# Minibinder substitutions against a DUF3850 domain-containing protein

The target is a DUF3850 domain-containing protein from Bacteria; the sequence shown may be one domain of it. The binder is an 85-residue minibinder. Substitutions are tried one after another, each time on the best design so far, called the incumbent here. Every structure and every binding outcome on this page is computed; nothing has been measured.

Target sequence: MIHQLKVLPDYYQAVIDRRKTFEIRKNDRDFQVGDLVILKEFDGAEFTKRNAKAQITYICDYAQSEDYVVFSIKLIEIGSGRECQNVLT

Starting binder sequence: SRARRELRRAARNVARAAREAEEGDQNAVIRALAPFFALWKRGEISGEEARRAMREAFEQSPGVPPGLRENIMLNIDQHDRQLNQ

Here is the predicted structure of the unmutated complex.
Amino acid sequence: MIHQLKVLPDYYQAVIDRRKTFEIRKNDRDFQVGDLVILKEFDGAEFTKRNAKAQITYICDYAQSEDYVVFSIKLIEIGSGRECQNVLT
Amino acid sequence: SRARRELRRAARNVARAAREAEEGDQNAVIRALAPFFALWKRGEISGEEARRAMREAFEQSPGVPPGLRENIMLNIDQHDRQLNQ
Repeated sequence: MIHQLKVLPDYYQAVIDRRKTFEIRKNDRDFQVGDLVILKEFDGAEFTKRNAKAQITYICDYAQSEDYVVFSIKLIEIGSGRECQNVLT
Repeated sequence: SRARRELRRAARNVARAAREAEEGDQNAVIRALAPFFALWKRGEISGEEARRAMREAFEQSPGVPPGLRENIMLNIDQHDRQLNQ
């Protein structure tokens, strides 16, 4: 499964710098270990065309809350624009 | 209260989780942080209280790598600012 997630520029930069290695996201889709995530840089109004591909390596399911999931990511590829299009399809 | 006991237990677990992460179990910190988020999202503590408790827990854990603290704070800050997804 491939998920597309918006990331504000400061946090996008932190991911590609390897300073940010996990995500806290709304539990509104079926995240699974092994799934791919496309982190799409979004400046609050539009996408900047920077994208990064990562893989979910661990999920901490605190299902008693049901609101959020925390998962670890491993950065696979850093791209921009249409170079990541095959992953999106 | 029960929330305070859970917070103290969670804080002790963060210190252990930081040491385990240095030994190669990077996901131990994530598991240790889950109780803080659970309390927050159930309404038992505020987001400010959760951030303060997590920050305090890392301050009480000598030897925690600076990068790990930054990683945690970036995630908490992102969560507060996230517009969608």

The target's site is built mostly from strands, with Phe22, Ile24, Tyr58, Cys60, Tyr68 and Val70 giving it a largely nonpolar, aromatic character. Tyr11 and Ala14 add a helical portion, and Arg19 and Lys20 supply positive charge from a loop. The starting binder meets this site mainly with helices 2 and 4. On helix 2, Ile30 and Phe37 pack against the nonpolar residues. On helix 4, Glu70, Asn71, Leu74, Asn75 and Gln78 address the Arg19, Lys20 and Tyr11 region.

## 1. L74H and H79W

After L74H and H79W, the affinity for the target is predicted to be much lower. Both positions are on binder helix 4. In the incumbent, Leu74 packs on target Tyr11, Ala14 and Arg19, while His79 packs on Ile24 and Tyr68. The mutant has no reliably modelled placement, so its new contacts are unknown. Histidine is more polar than leucine, which may suit the spot beside Ala14 poorly, but the pair can't be separated. The incumbent stays.

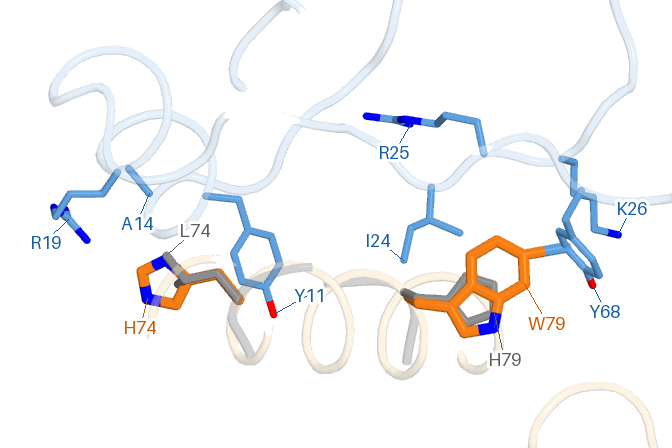
Close-up of L74H and H79W near target Tyr11, Ala14, Arg19, Ile24 and Tyr68, with the old side chains in gray, the new ones in orange and the target's residues in blue. Throughout, dashed lines are the polar contacts of just the one model drawn; some don't hold up in repeat predictions, and the text doesn't count them.

## 2. F37L and E70V

The F37L and E70V mutant probably binds much less strongly, by prediction. Phe37, on binder helix 2, packs on target Ile24 and Tyr62. Glu70, on helix 4, forms a salt bridge with Arg19. Valine has no charge to offer Arg19, and leucine lacks the aromatic ring of phenylalanine; either loss could contribute. The model gives no trustworthy pose for the mutant, and the incumbent is unchanged.

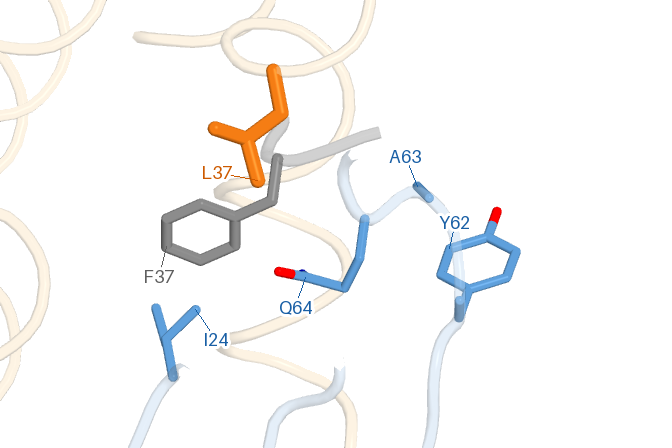
Close-up of F37L near target Ile24 and Tyr62.

## 3. N27T and H79K

If N27T and H79K are applied to the binder, binding is expected to go down sharply. Asn27, on helix 2, packs on target Tyr58 and hydrogen-bonds to Ser72. His79, on helix 4, packs on Ile24 and Tyr68. Lysine brings a positive charge to a nonpolar and aromatic spot that also lies near Arg25, a plausible reason for the loss. How the mutant would sit is unresolved, so neither substitution can be blamed alone. Neither is kept.

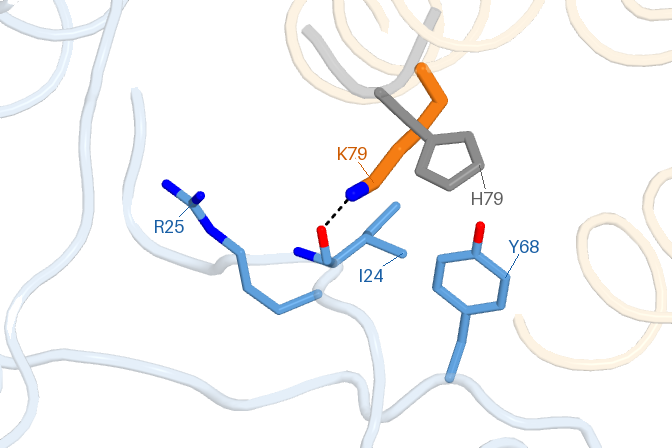
Close-up of H79K near target Ile24, Arg25 and Tyr68.

## 4. I30L and F37R

For the I30L and F37R mutant, the predicted strength of binding shrinks greatly. Both residues are on helix 2. Ile30 packs on target Phe22, Tyr58, Cys60, Val70 and Ser72, and Phe37 packs on Ile24 and Tyr62. I30L keeps a nonpolar side chain of similar size but changes its shape. F37R is the more drastic change, placing a charge where an aromatic ring had nonpolar company, and may well be the costlier one. The prediction offers no dependable pose to test that, and the incumbent stands.

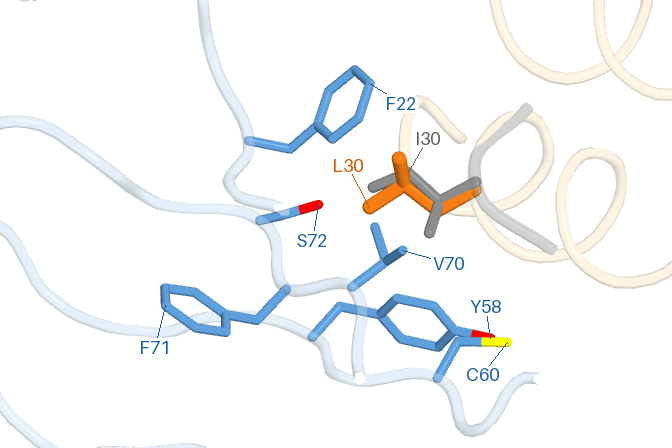
Close-up of I30L near target Phe22, Tyr58, Cys60, Val70 and Ser72.

## 5. F37Y and L74F

After F37Y and L74F, the affinity is predicted to be much lower. F37Y, on helix 2, keeps the ring facing Ile24 and Tyr62 but adds a polar hydroxyl. L74F, on helix 4, puts a bulkier aromatic side chain beside Tyr11, Ala14 and Arg19. Both remain largely nonpolar, so greasiness alone does not seem to be enough; size may matter at Leu74. With no confident model of the mutant's contacts, that remains a guess. The incumbent carries on as before.

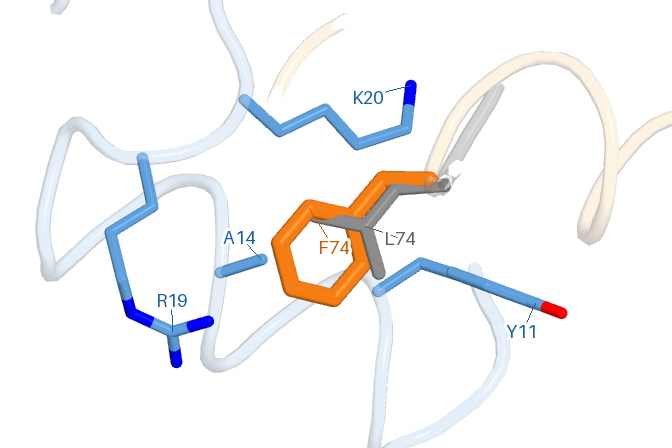
Close-up of L74F near target Tyr11, Ala14, Arg19 and Lys20.

## 6. N71I and Q85R

The N71I and Q85R mutant probably binds much less strongly, according to the prediction. Asn71, on helix 4, packs on target Arg19, Lys20 and Phe22 and hydrogen-bonds to Thr21, including its backbone. Gln85, in the C-terminal loop, has no steady target contact. Isoleucine's side chain cannot form hydrogen bonds, so losing those to Thr21 is a likely part of the cost. The mutant's own pose is too uncertain to read, and both substitutions are dropped.

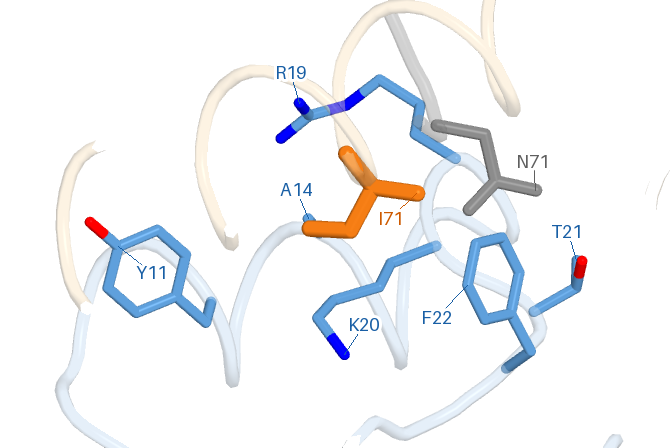
Close-up of N71I, laid onto the earlier design's pose, near target Arg19, Lys20, Thr21 and Phe22.

## 7. E70I and L74Y

If E70I and L74Y are applied, binding is expected to go down sharply. Both sit on helix 4, where Glu70 forms a salt bridge with target Arg19 and Leu74 packs on Tyr11, Ala14 and Arg19. Isoleucine removes the negative charge facing Arg19, while tyrosine is larger and more polar than leucine. Either change could hurt, and the absence of a settled pose leaves their shares unknown. The incumbent keeps Glu70 and Leu74.

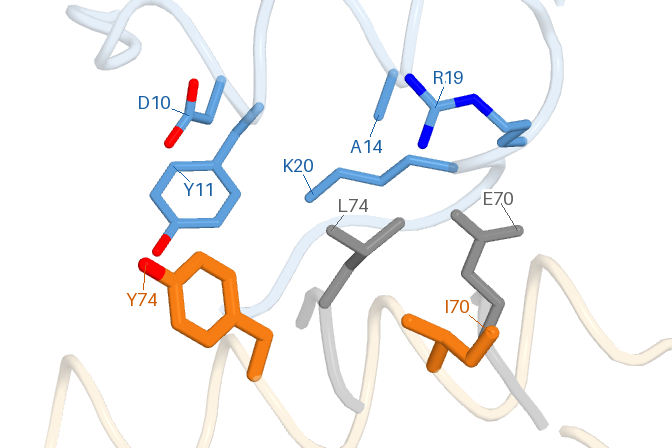
Close-up of L74Y and E70I, laid onto the earlier design's pose, near target Tyr11, Ala14, Arg19 and Lys20.

## 8. F37Y and Q78N

For the F37Y and Q78N mutant, the predicted strength of binding shrinks, a plain loss. Phe37 packs on target Ile24 and Tyr62 from helix 2. Gln78, on helix 4, packs on Tyr11 and Lys20 and hydrogen-bonds to Lys20. Asparagine carries the same amide group on a shorter side chain, so it may reach Lys20 less well. The model does not place the mutant firmly enough to confirm this, and the incumbent is retained.

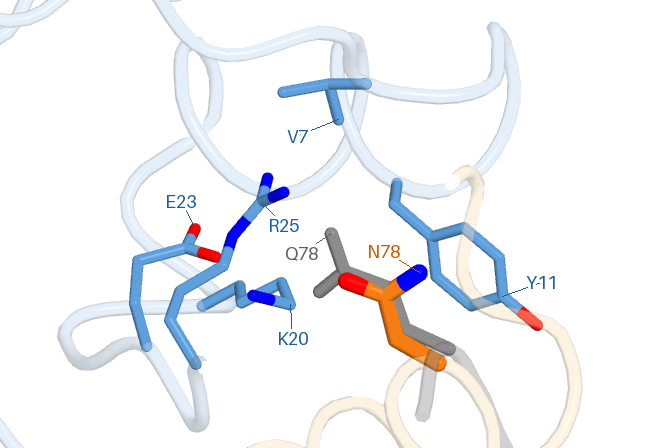
Close-up of Q78N near target Tyr11, Lys20 and Glu23.

## 9. E70Y and L83I

After E70Y and L83I, the affinity is predicted to be lower. Here the modelled contacts can be compared. Tyr70, on helix 4, has no steady contact with the target, whereas Glu70 forms a salt bridge with Arg19. Position 83, in the loop after helix 4, goes from no steady contact to a marginal one with Tyr68. Elsewhere, Gln78 gains a hydrogen bond to Glu23, but Leu74 no longer packs on Ala14 or Arg19, and Arg81 loses its salt bridge with Asp10. The missing charge at position 70 is a reasonable explanation. The incumbent stays.

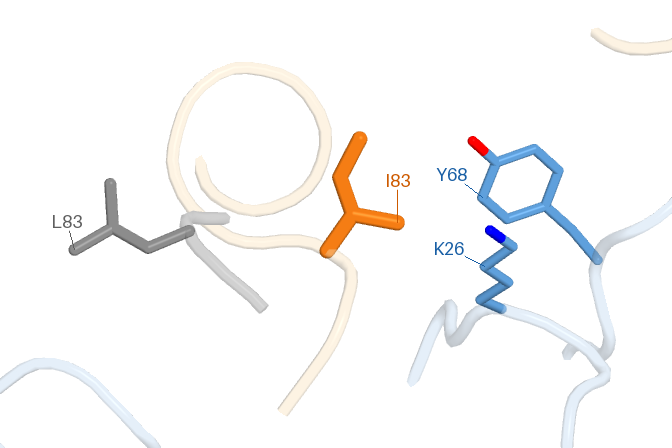
Close-up of L83I, with the old binder laid onto the new pose, near target Lys26 and Tyr68.

## 10. Q78I and L83A

The Q78I and L83A mutant probably binds much less strongly, by prediction. Gln78, on helix 4, packs on target Tyr11 and Lys20 and hydrogen-bonds to Lys20. Leu83, in the loop, has no steady contact in the incumbent. An isoleucine side chain cannot replace the hydrogen bond to Lys20, which may explain part of the drop. The interface of the mutant is not confidently predicted, and neither change is carried forward.

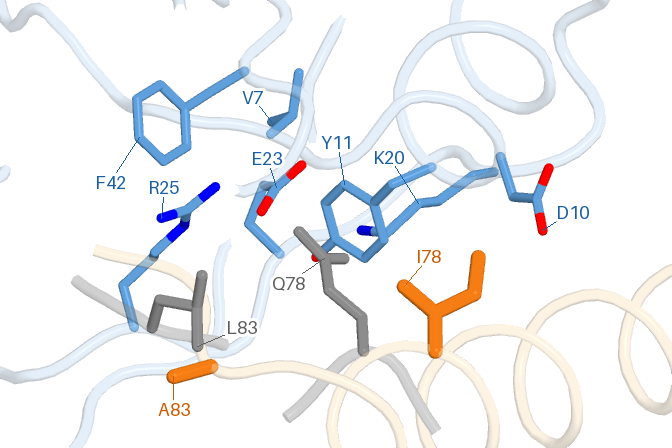
Close-up of Q78I and L83A near target Tyr11, Lys20, Glu23 and Phe42.

## 11. K41R and N84H

If K41R and N84H are applied, binding is expected to stay about flat. Lys41, on helix 2, packs on target Tyr68. Arg41 keeps that contact, also packs on Ser65 and Asp67, and forms a salt bridge with Asp67. In the loop, position 84 goes from no steady contact to a slight touch on Tyr68. The added contacts bring no clear predicted gain, and the contacts do not show why. The incumbent keeps Lys41 and Asn84.

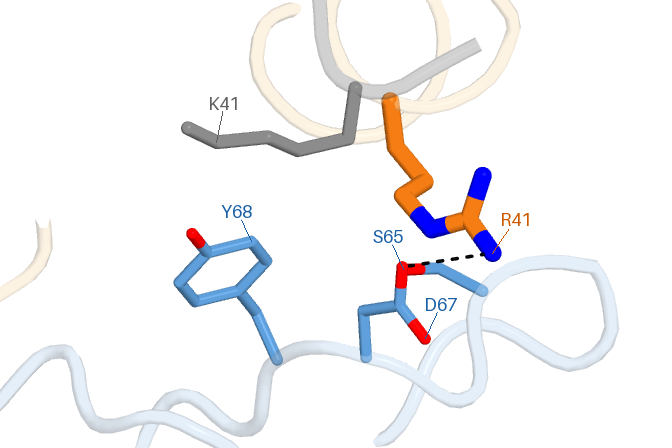
Close-up of K41R near target Ser65, Asp67 and Tyr68.

## 12. N71L and N75D

For the N71L and N75D mutant, the predicted strength of binding shrinks greatly. Both are on helix 4. Asn71 hydrogen-bonds to target Thr21 and its backbone; Asn75 hydrogen-bonds to Lys20 and to the backbone of Phe22. Leucine's side chain gives up hydrogen bonding altogether, a likely cost. Aspartate might be expected to please Lys20 by charge, yet the pair does badly, and without a dependable pose the contacts cannot say why. The incumbent is unchanged.

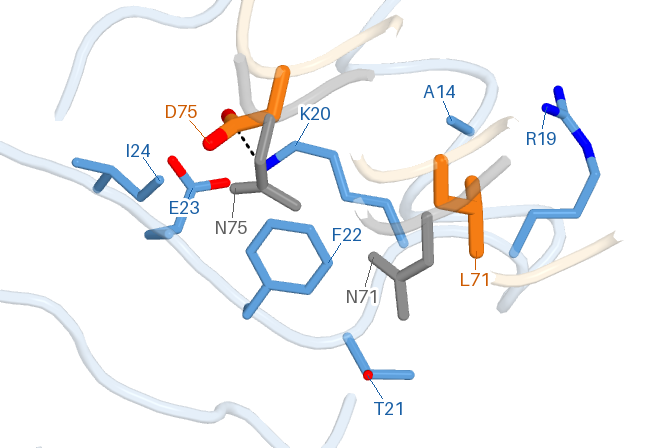
Close-up of N75D and N71L near target Arg19, Lys20, Thr21 and Phe22.

## 13. G67A and E70F

After G67A and E70F, the affinity is predicted to be lower. Both positions are on helix 4. Residue 67 has no steady target contact as glycine or as alanine. Phe70 has none either, so the packing and salt bridge that Glu70 makes with Arg19 disappear, the likeliest source of the loss. Ile30 also stops packing on Cys60 and Ser72, and Leu74 on Ala14. The substitutions are not kept.

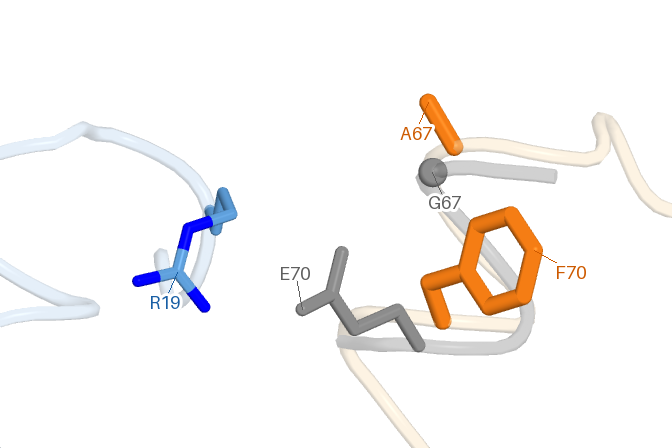
Close-up of E70F and G67A near target Arg19.

## 14. Q26Y and H79F

The Q26Y and H79F mutant probably binds much more strongly, by prediction. On helix 2, Gln26 has no steady contact, while Tyr26 packs on target Phe22. On helix 4, Phe79 keeps His79's packing on Ile24 and Tyr68 with a less polar ring. More nonpolar and aromatic contact is a plausible reason, though the two effects are not isolated.

Other contacts shift too. Lys41 gains a salt bridge with Asp67, Gln78 a hydrogen bond to Glu23, and Gln82 one to the backbone of Ile24. Asn27 loses its hydrogen bond to Ser72, Asn75 its packing on Lys20, and Arg81 its salt bridge with Asp10. Both substitutions are carried forward in a new incumbent.

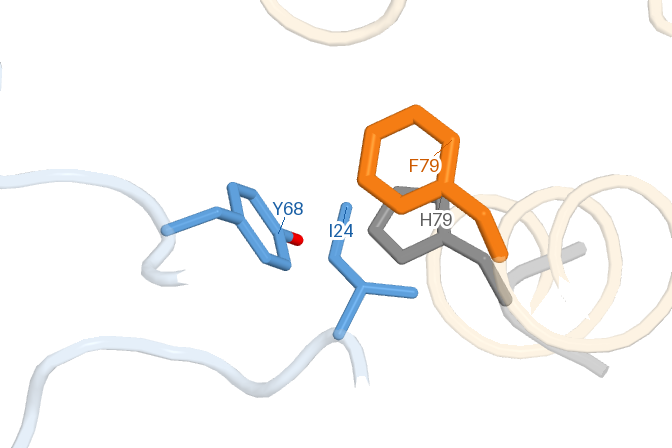
Close-up of H79F near target Ile24 and Tyr68.

## 15. F37W and N75D

If F37W and N75D are applied to this new incumbent, binding is expected to go down sharply. Phe37 now packs on target Ile24 and Val70. Asn75, on helix 4, hydrogen-bonds to Lys20 and packs on Phe22. Tryptophan is aromatic but larger than phenylalanine, and may not fit the same space. Aspartate is again present in a losing pair despite the nearby lysine. The mutant has no clear modelled pose, so the incumbent, with Tyr26 and Phe79, remains.

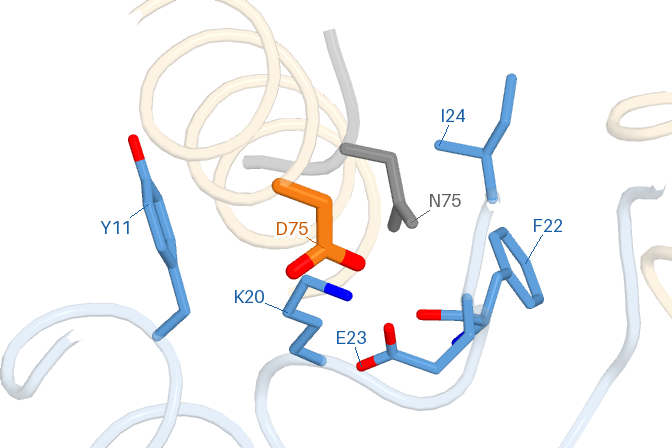
Close-up of N75D, laid onto the earlier design's pose, near target Lys20, Phe22 and Ile24.

## 16. P35M and R81H

For the P35M and R81H mutant, the predicted strength of binding grows, a plain gain. Oddly, the changed residues touch the target less. Pro35, on helix 2, packs on Tyr62, while Met35 only grazes it. Arg81, in the loop, packs on Leu8 and Tyr11 and hydrogen-bonds to Tyr11; His81 makes only faint contact with both.

Around them, Leu33 swaps Phe22 for Ile24, Phe37 swaps Val70 for Tyr68, Ala34 gains packing on Val70, and Lys41 loses its salt bridge with Asp67. These contacts do not clearly explain the gain. Met35 and His81 join Tyr26 and Phe79 in the incumbent.

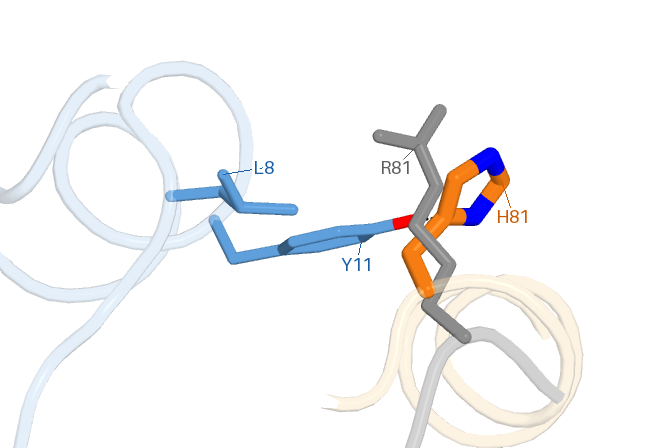
Close-up of R81H near target Leu8 and Tyr11.

## 17. K41R and L74G

After K41R and L74G, the affinity is predicted to be much lower. On helix 2, Arg41 keeps Lys41's packing on target Tyr68 and adds a salt bridge with Asp67. On helix 4, Leu74 packs on Tyr11, Ala14, Arg19 and Lys20, but Gly74 has only a trace of contact with Tyr11. Glycine has no side chain to fill that space, and since K41R is close to neutral in the earlier pair with N84H, L74G is the likelier culprit, though not proven. The incumbent is kept.

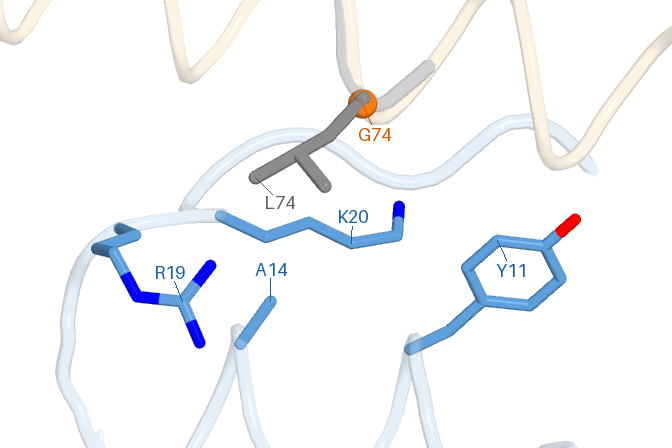
Close-up of L74G near target Tyr11, Ala14, Arg19 and Lys20.

## The final design

The best design overall is the starting binder with Q26Y, P35M, H79F and R81H. Its predicted affinity is much higher than the start's, and its interface is modelled with confidence.

Final binder sequence: SRARRELRRAARNVARAAREAEEGDYNAVIRALAMFFALWKRGEISGEEARRAMREAFEQSPGVPPGLRENIMLNIDQFDHQLNQ

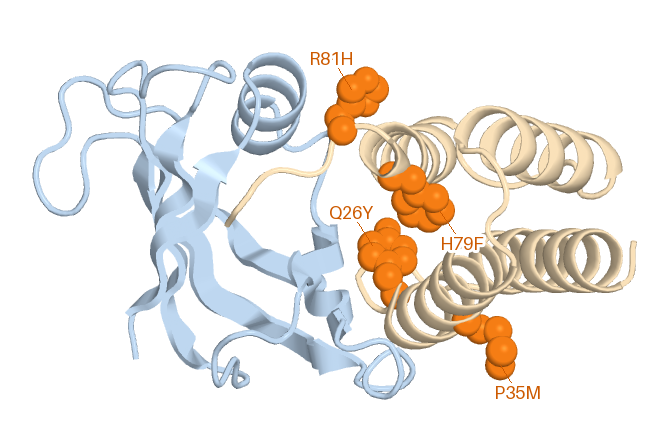
The whole final complex, with the target in pale blue, the binder in pale orange and the side chains that differ from the start as orange spheres.

## What this target wants from a binder

The predictions favor a nonpolar helix 2 against the target's strands. Ile30 reaches Phe22, Tyr58, Val70 and Ser72, and Phe37 packs on Ile24 and Tyr68. At position 37, leucine, arginine, tyrosine and tryptophan all appear only in losing pairs, so phenylalanine is the safest choice. Tyr26 and Phe79 add aromatic contact with Phe22 and Ile24, and they arrive in the pair with the largest predicted gain. Position 79 is selective, however: tryptophan and lysine there both belong to losing pairs.

On helix 4, the predictions favor a negative charge at position 70 facing Arg19; valine, isoleucine, tyrosine and phenylalanine all coincide with losses. Leucine suits position 74, beside Tyr11 and Ala14, where histidine, phenylalanine, tyrosine and glycine all fare badly in their pairs. Asn71, Asn75 and Gln78 are best left as polar, uncharged side chains that hydrogen-bond around Lys20, Thr21 and Phe22. Adding negative charge at position 75 is not favored, even with Lys20 close by.

Position 41 tolerates lysine or arginine, with no sign that the extra salt bridge to Asp67 helps. Met35 and His81 come with a gain that the contacts leave unexplained, so they are weaker guides for new designs. Nearly every lesson here rests on paired substitutions, and testing them singly would show which residue matters most.